Scientist: The site on this bacterial RNA-binding S4 domain-containing protein is mostly loops, with acidic, basic and nonpolar side chains close together. How does a nanobody suit such a mixed surface?

The target is: MAKVFQLAREDIRLDALLKEAGIASSGGEAKHLIQSGQVRVDGAVELRRSTRLGPGMTVRVGPHELRLAGPPASPTP

The starting nanobody is: QVQLVESGGGLVQAEGSLRLSCLVSGDTFSDSYLGWYRQAPGKQREFVARINPGGSTNYADSVRGRFTISKDNSKKTLYLQMGSLQPEDTAVYYCRLGSSGVYWGQGTQVTVSS

Co-folded model of the target and the binder:
Amino acid sequence: MAKVFQLAREDIRLDALLKEAGIASSGGEAKHLIQSGQVRVDGAVELRRSTRLGPGMTVRVGPHELRLAGPPASPTP
Amino acid sequence: QVQLVESGGGLVQAEGSLRLSCLVSGDTFSDSYLGWYRQAPGKQREFVARINPGGSTNYADSVRGRFTISKDNSKKTLYLQMGSLQPEDTAVYYCRLGSSGVYWGQGTQVTVSS
Repeated sequence: MAKVFQLAREDIRLDALLKEAGIASSGGEAKHLIQSGQVRVDGAVELRRSTRLGPGMTVRVGPHELRLAGPPASPTP
Repeated sequence: QVQLVESGGGLVQAEGSLRLSCLVSGDTFSDSYLGWYRQAPGKQREFVARINPGGSTNYADSVRGRFTISKDNSKKTLYLQMGSLQPEDTAVYYCRLGSSGVYWGQGTQVTVSS
């Protein structure tokens, strides 16, 4: 069952996502997971750690599945 | 410099069809995550459809089976074929390109009358 990851802003780097979700403990671990082909974005392997992800995208790493939800409402009324 | 320009919006009757285009200028297209989002008045921008660099597609549940996303790498153009349109589909539609940066178009209005 996919866990919802709440975005703090409109996008996030893939490596930052893995760190903020607790899947990787460091940037180096995130890089390794990504570049060794263990990360899928919307079902396809993604090797680029700097890829920017946005709302509605799904990320899978081993047993972990994340669905990205959009950021909180804008500060302007 | 990456620029995205949407076109093809307009007024259409319910059950009608419309095809949106998004022309991308700049260095990146074929290796990017390309998608459509929409924002109705008073609502948050929501995901509609996405096509990955490898060609895999994903759709919001609300449009699955009615909308088709596609792209033409040689023309650097992203498309959204919208069928069986309903008044609830009324929104400003934005194209999005995601790579090491994120780029948005200015939006095109789609209005579906009952």

Colleague: It has to cover nonpolar groups without leaving buried polar ones unpartnered, and the starting design has no reliable pose there. None of these binders has been made or assayed; structures and outcomes alike are computed. Numbering runs sequentially along each chain, without an antibody scheme.

Scientist: Would you keep or drop a mutant swapping the binder's Ser100 to Phe, in CDR3?

Colleague: Drop it; predicted binding suffers. Neither the small hydroxyl nor the aromatic ring yields a trustworthy pose, so contacts cannot explain why.

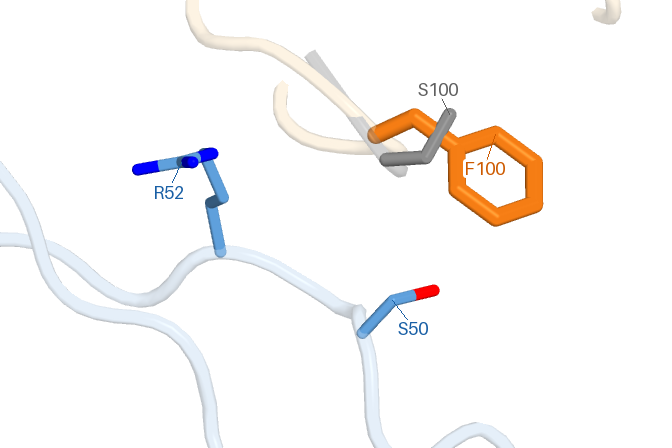
Ser100 to Phe, with the old side chain gray, the new one orange, and target Ser50 and Arg52 blue. Only one of the repeated predictions is pictured each time, with dashes for its possible hydrogen bonds; the description keeps to bonds found in a majority of the models.

Scientist: What would you expect from Arg50 to Tyr in CDR2, together with Gly101 to Arg in CDR3?

Colleague: Expect stronger binding, probably. A defined pose emerges, in which Tyr50 hydrogen-bonds to target Asp42 and rests against it and target Met57. A ring bearing a hydroxyl plausibly suits that pairing of acid and nonpolar surface. Arg101 only grazes target Arg52, but the swaps come together, so neither gets sole credit. Both carry forward in the best design so far.

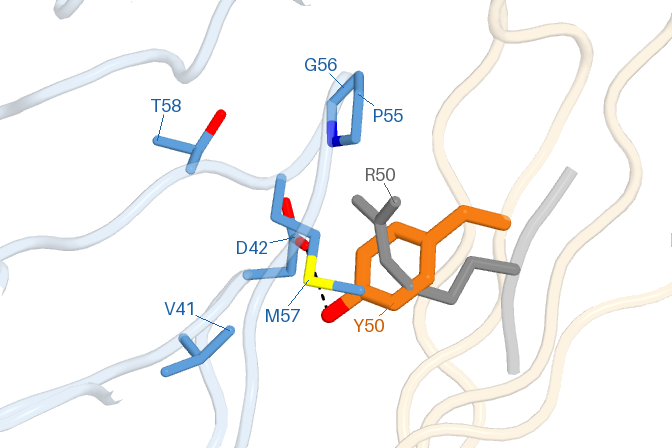
Arg50 to Tyr, with target residues including Asp42 and Met57.

Scientist: Can you tell me whether Asn58 to Thr, in CDR2, damages the interface?

Colleague: No, predicted binding holds. Asparagine's hydrogen bond to the backbone of target Gly56 gives way to faint contact with target Asp42 and Gly56, suggesting that the bond is dispensable. With no gain, Asn58 stays.

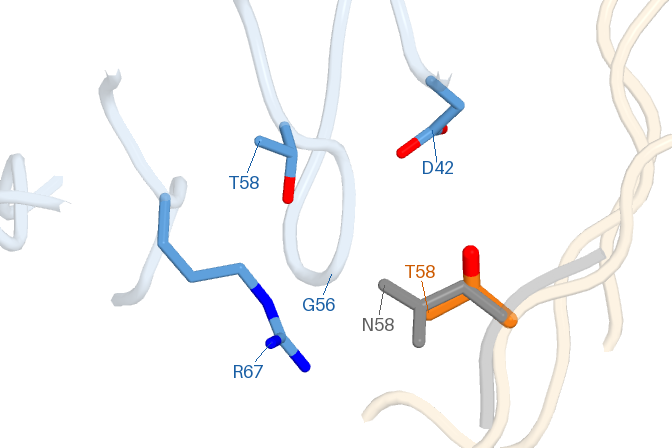
Asn58 to Thr, with target Asp42, Gly56, Thr58 and Arg67.

Scientist: Would Asn52 to Tyr and Ser56 to Lys, both in CDR2, strengthen the binder's grip?

Colleague: No, the modelled grip weakens. Asn52 hydrogen-bonds to the backbone of target Val41 and Asp42, whereas tyrosine merely brushes Asp42. Position 56 skims that aspartate as either serine or lysine. The lost bonds may explain the decline, and neither swap is kept.

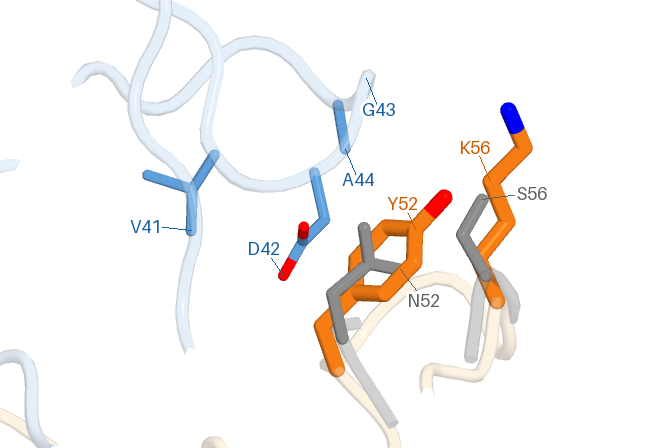
Asn52 to Tyr and Ser56 to Lys, beside target Val41 through Ala44.

Scientist: Would you keep or drop the CDR2 mutant combining Asn52 to Arg with Asn58 to Thr?

Colleague: Keep it; predicted binding improves greatly. Binder Arg52 retains a hydrogen bond to the backbone of target Asp42 and adds packing and a salt bridge with that residue. Thr58 trades the bond to target Gly56 for packing against Asp42, while binder Arg96 gains a hydrogen bond to the backbone of target Arg52. Since Thr58 alone changes little, the new arginine probably drives the gain, though they may cooperate. This becomes the best design so far.

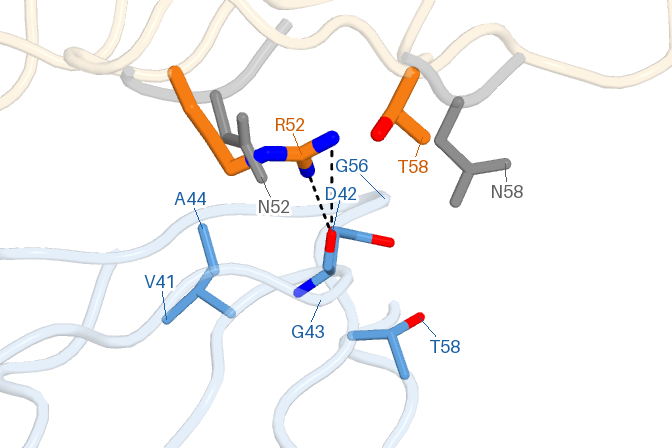
Asn52 to Arg and Asn58 to Thr, with target residues including Val41, Asp42 and Gly56.

Scientist: What would you expect from swapping the binder's new Arg52 to Ile?

Colleague: Expect weaker binding, likely. The salt bridge, hydrogen bond and packing give way to glancing contact with target Val41, Asp42 and Ala44. Isoleucine is shorter and nonpolar, which seems a poor match for this acidic loop. Arginine stays.

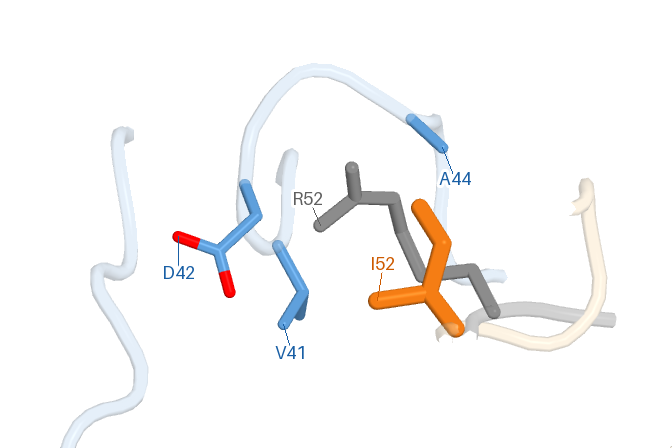
Binder Arg52 to Ile, with target Val41, Asp42 and Ala44.

Scientist: Does Tyr50 to Phe in CDR2, with Ser100 to Asn in CDR3, damage the interface?

Colleague: Yes, predicted binding suffers badly, and the pose becomes uncertain. Phenylalanine lacks the hydroxyl that bonds to target Asp42, while Ser100 bonds to target Arg52 through its backbone, which asparagine also has. That makes the tyrosine hydroxyl a suspect, but Asn100 could contribute. Both are dropped.

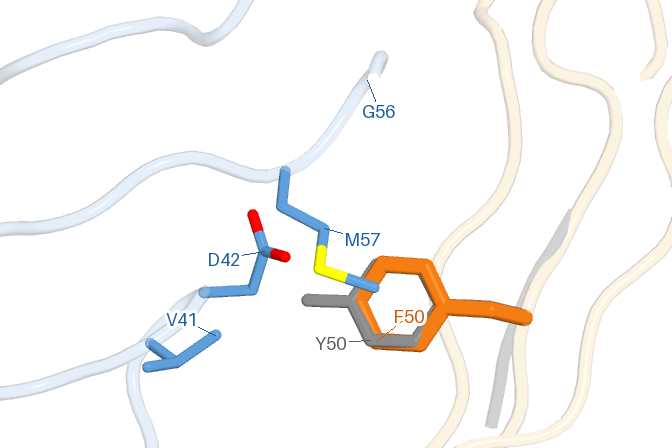
Tyr50 to Phe, with target Val41, Asp42, Gly56 and Met57.

Scientist: Would Ser100 to Asp alone strengthen the binder's grip?

Colleague: Yes, it strengthens predicted binding. The backbone hydrogen bond to target Arg52 persists, and binder Tyr33 gains packing against target Leu53. A negative charge may be welcome near that arginine, although no salt bridge appears. Asp100 joins the best design so far.

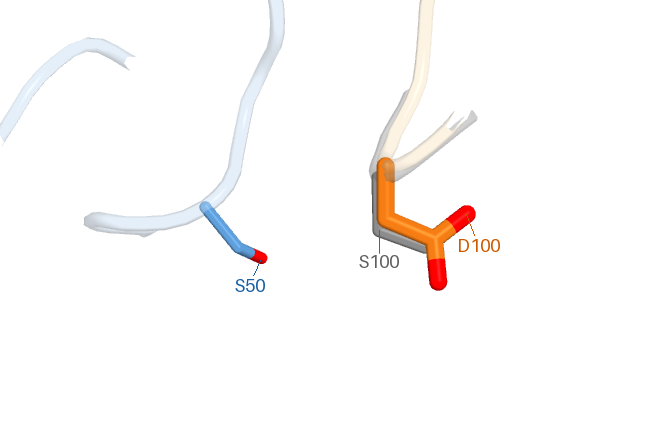
Ser100 to Asp, with target Ser50.

Scientist: Would you keep or drop Arg101 to Ser with Val102 to Ile, both in CDR3?

Colleague: Drop them; predicted binding falls sharply. Position 101 still grazes target Arg52, and 102 still lies against target Asp11 and Arg52. Binder Tyr33 loses its packing with target Leu53, but the contacts at the swapped positions don't explain so large a fall.

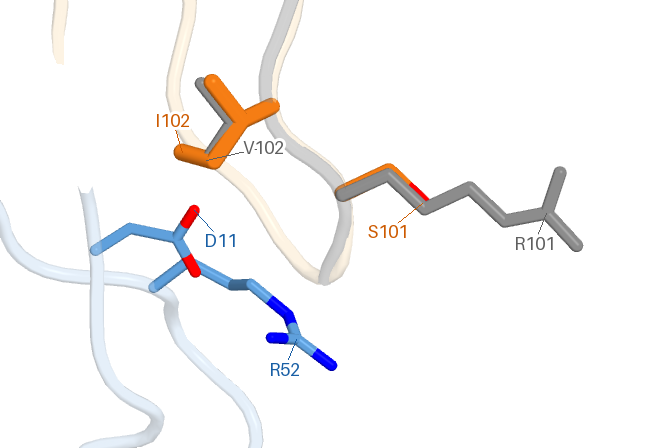
Arg101 to Ser and Val102 to Ile, with target Asp11 and Arg52.

Scientist: What would you expect from Tyr50 to His and Arg52 to Phe in the binder's CDR2?

Colleague: Expect much weaker binding, with no dependable pose. In the best design so far, Tyr50 bonds to target Asp42, while binder Arg52 now bonds to the backbone of target Val41 and lies against Asp42 and Ala44. Histidine has less reach than tyrosine, and phenylalanine's ring cannot supply that bond, so either could be responsible. Neither is kept.

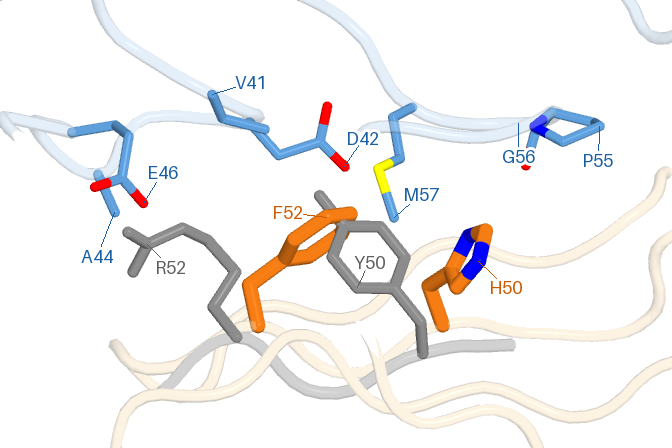
Binder Tyr50 to His and Arg52 to Phe, with target residues including Val41, Asp42, Ala44 and Met57.

Scientist: Can you tell whether Asp31 to Asn in CDR1, with Val102 to Met in CDR3, damages the interface?

Colleague: Yes, computed binding suffers greatly, so both are dropped. Position 31 keeps its backbone hydrogen bond to target Arg48, and methionine adds target Glu10 to valine's contacts with Asp11 and Arg52. Yet binder Tyr33 again loses target Leu53. The lost charge or the longer side chain may unsettle the fit; touching more residues need not help.

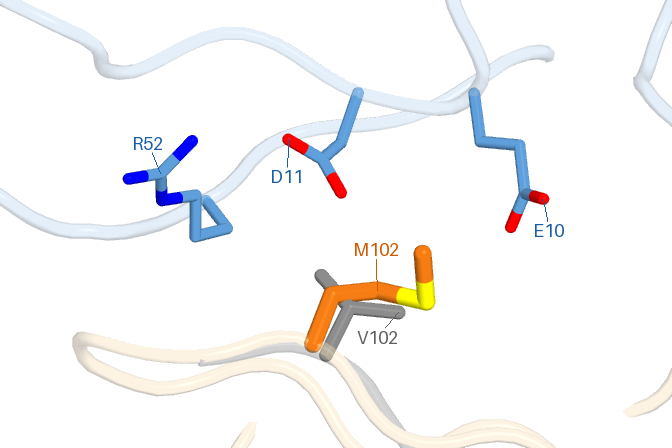
Val102 to Met, with target Glu10, Asp11 and Arg52.

Scientist: Would returning the binder's Tyr50 to Arg, while swapping Asp100 to Ile, strengthen the grip?

Colleague: No, the predicted grip is far weaker, with no settled pose. The mutant gives up both the ring against target Asp42 and Met57 and the acid near target Arg52. Their shares cannot be separated, but offering Asp42 another positive charge does not rescue this pair. Tyr50 and Asp100 stay.

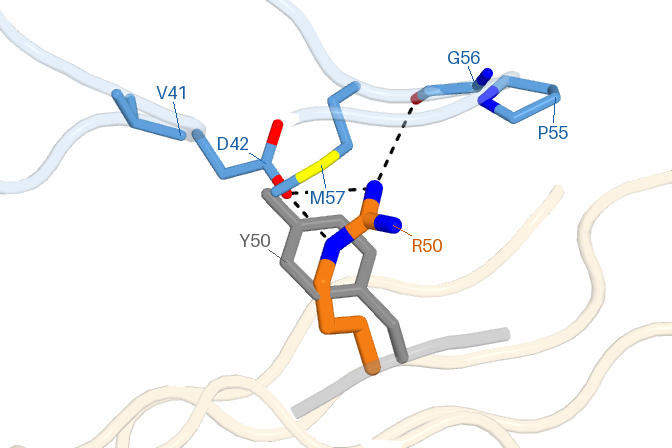
Tyr50 to Arg, with target residues including Asp42 and Met57.

Scientist: Would you keep or drop Asp31 to Gln in CDR1 with Arg96 to Ile in CDR3?

Colleague: Drop them; predicted binding suffers heavily, and the binder cannot be placed reliably. Isoleucine's side chain cannot replace Arg96's hydrogen bond to the backbone of target Arg52. Glutamine could in principle keep Asp31's backbone bond to target Arg48, but losing the charge may matter too.

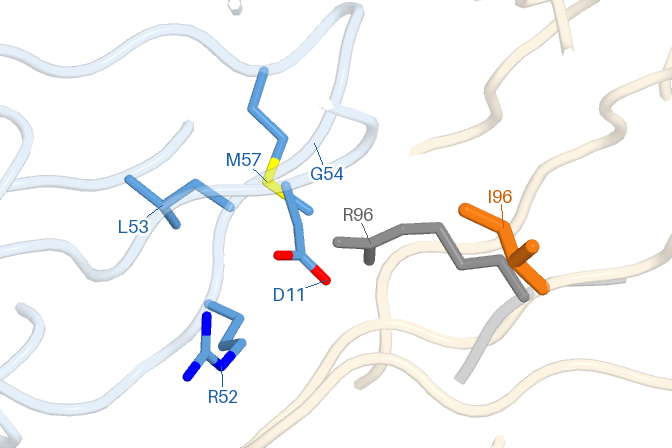
Arg96 to Ile, with target residues including Arg52 and Leu53.

Scientist: What would you expect from Gly54 to Asn, in the binder's CDR2?

Colleague: Expect weaker binding, likely. Glycine has no steady target contact, and asparagine only brushes target Ala44. Meanwhile binder Tyr33 and Gln44 lose their packing with target Leu53 and Pro72, respectively. Adding a side chain may reshape the loop and shift the binder, so glycine stays.

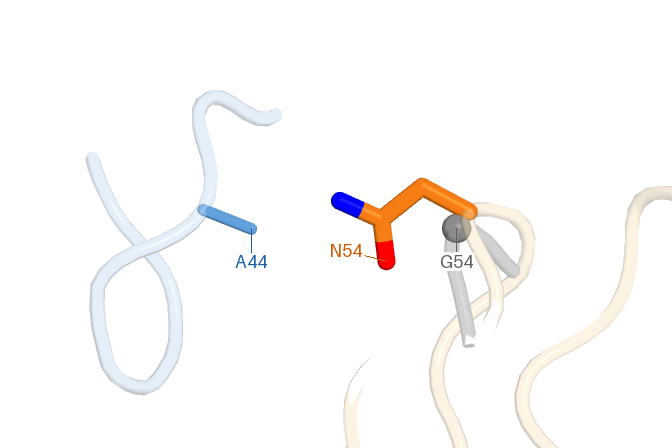
Binder Gly54 to Asn, with target Ala44.

Scientist: Does Pro53 to Trp in CDR2, with Ser99 to Glu in CDR3, damage the interface?

Colleague: Yes, modelled binding suffers severely, leaving no credible pose. Beforehand, Pro53 lightly touches target Arg48, and Ser99 bonds backbone to backbone with target Arg52. Extra bulk at either position, or losing proline's rigidity, could distort these loops. Neither swap carries forward.

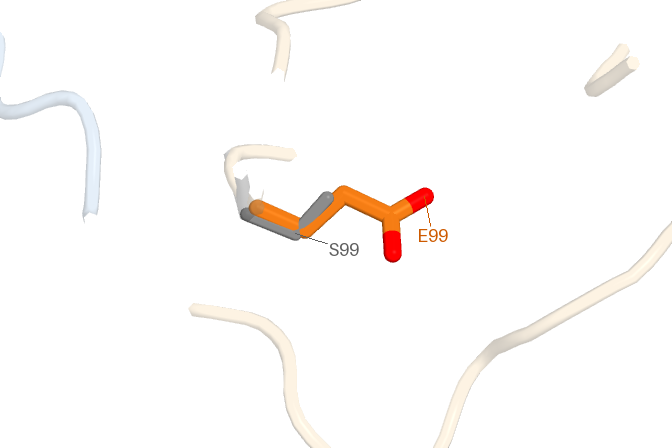
Ser99 to Glu, laid onto the earlier design's pose, with no target residue near enough to draw.

Scientist: Would Tyr33 to Phe in CDR1, with Ser99 to Asn in CDR3, strengthen the grip?

Colleague: No, predicted binding weakens greatly, and no clear pose survives. Tyr33 nestles among target Val41, Glu46, Thr51, Leu53 and Met57, and hydrogen-bonds to Glu46. Phenylalanine keeps the ring but loses the hydroxyl, while Asn99 might disturb the backbone pairing with target Arg52. Either could matter, and both are dropped.

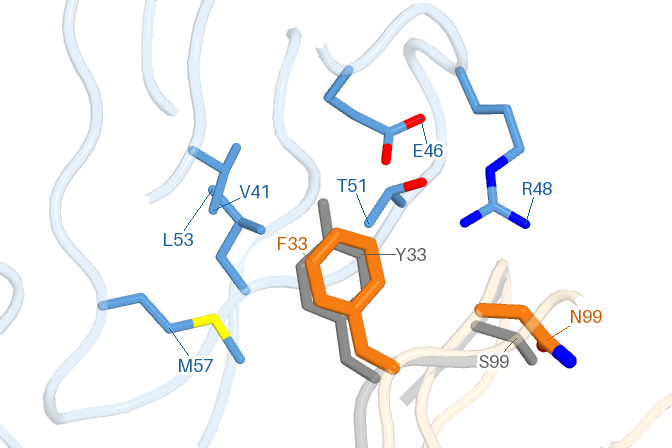
Tyr33 to Phe and Ser99 to Asn, with target residues including Glu46, Thr51, Leu53 and Met57.

Scientist: Which design is best overall?

Colleague: The one carrying Arg50 to Tyr, Asn52 to Arg, Asn58 to Thr, Ser100 to Asp and Gly101 to Arg. Its predicted binding is far better than the starting design's, with moderate confidence in the interface.

Its sequence is: QVQLVESGGGLVQAEGSLRLSCLVSGDTFSDSYLGWYRQAPGKQREFVAYIRPGGSTTYADSVRGRFTISKDNSKKTLYLQMGSLQPEDTAVYYCRLGSDRVYWGQGTQVTVSS

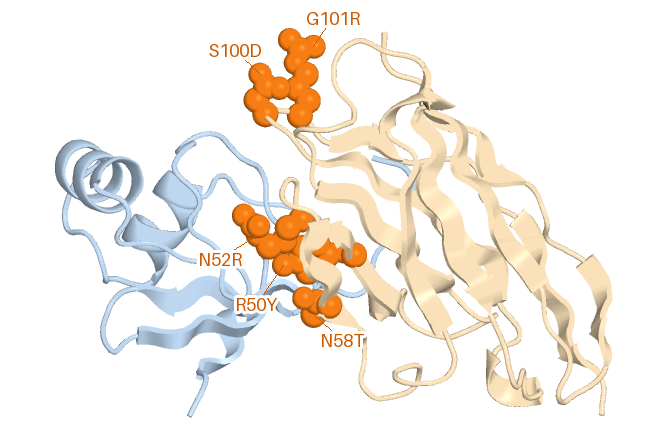
The final complex, with the target pale blue, the binder pale orange, and side chains that differ from the start as orange spheres.

Scientist: So what does this target want from a binder?

Colleague: The predictions favor side chains that both pack and hydrogen-bond around the target's acids: Tyr33 at target Glu46 and its nonpolar neighbours, and Tyr50 at target Asp42 and Met57. Beside Asp42 they favor a long, positive arginine at binder position 52, although its salt bridge is absent from the final model. Position 58 seems more tolerant.

Around target Arg52, they favor backbone hydrogen bonds involving binder Arg96, Ser99 and Asp100, with an acid at 100 and Val102 packed alongside. Binder Asp31 holds target Arg48 through its own backbone. The framework contributes too: Tyr37, Phe47 and Gln44 meet target Pro55, Gly56 and Pro72, respectively, while Arg45 and Trp104 engage target Glu10.

On the binder, the predictions argue against isoleucine at 52 and asparagine in place of Gly54. More tentatively, because those swaps come in pairs, they disfavor rings at 52, removing the hydroxyl of Tyr33 or Tyr50, neutralizing Asp31, Arg96 or Arg101, and enlarging Pro53, Ser99 or Val102.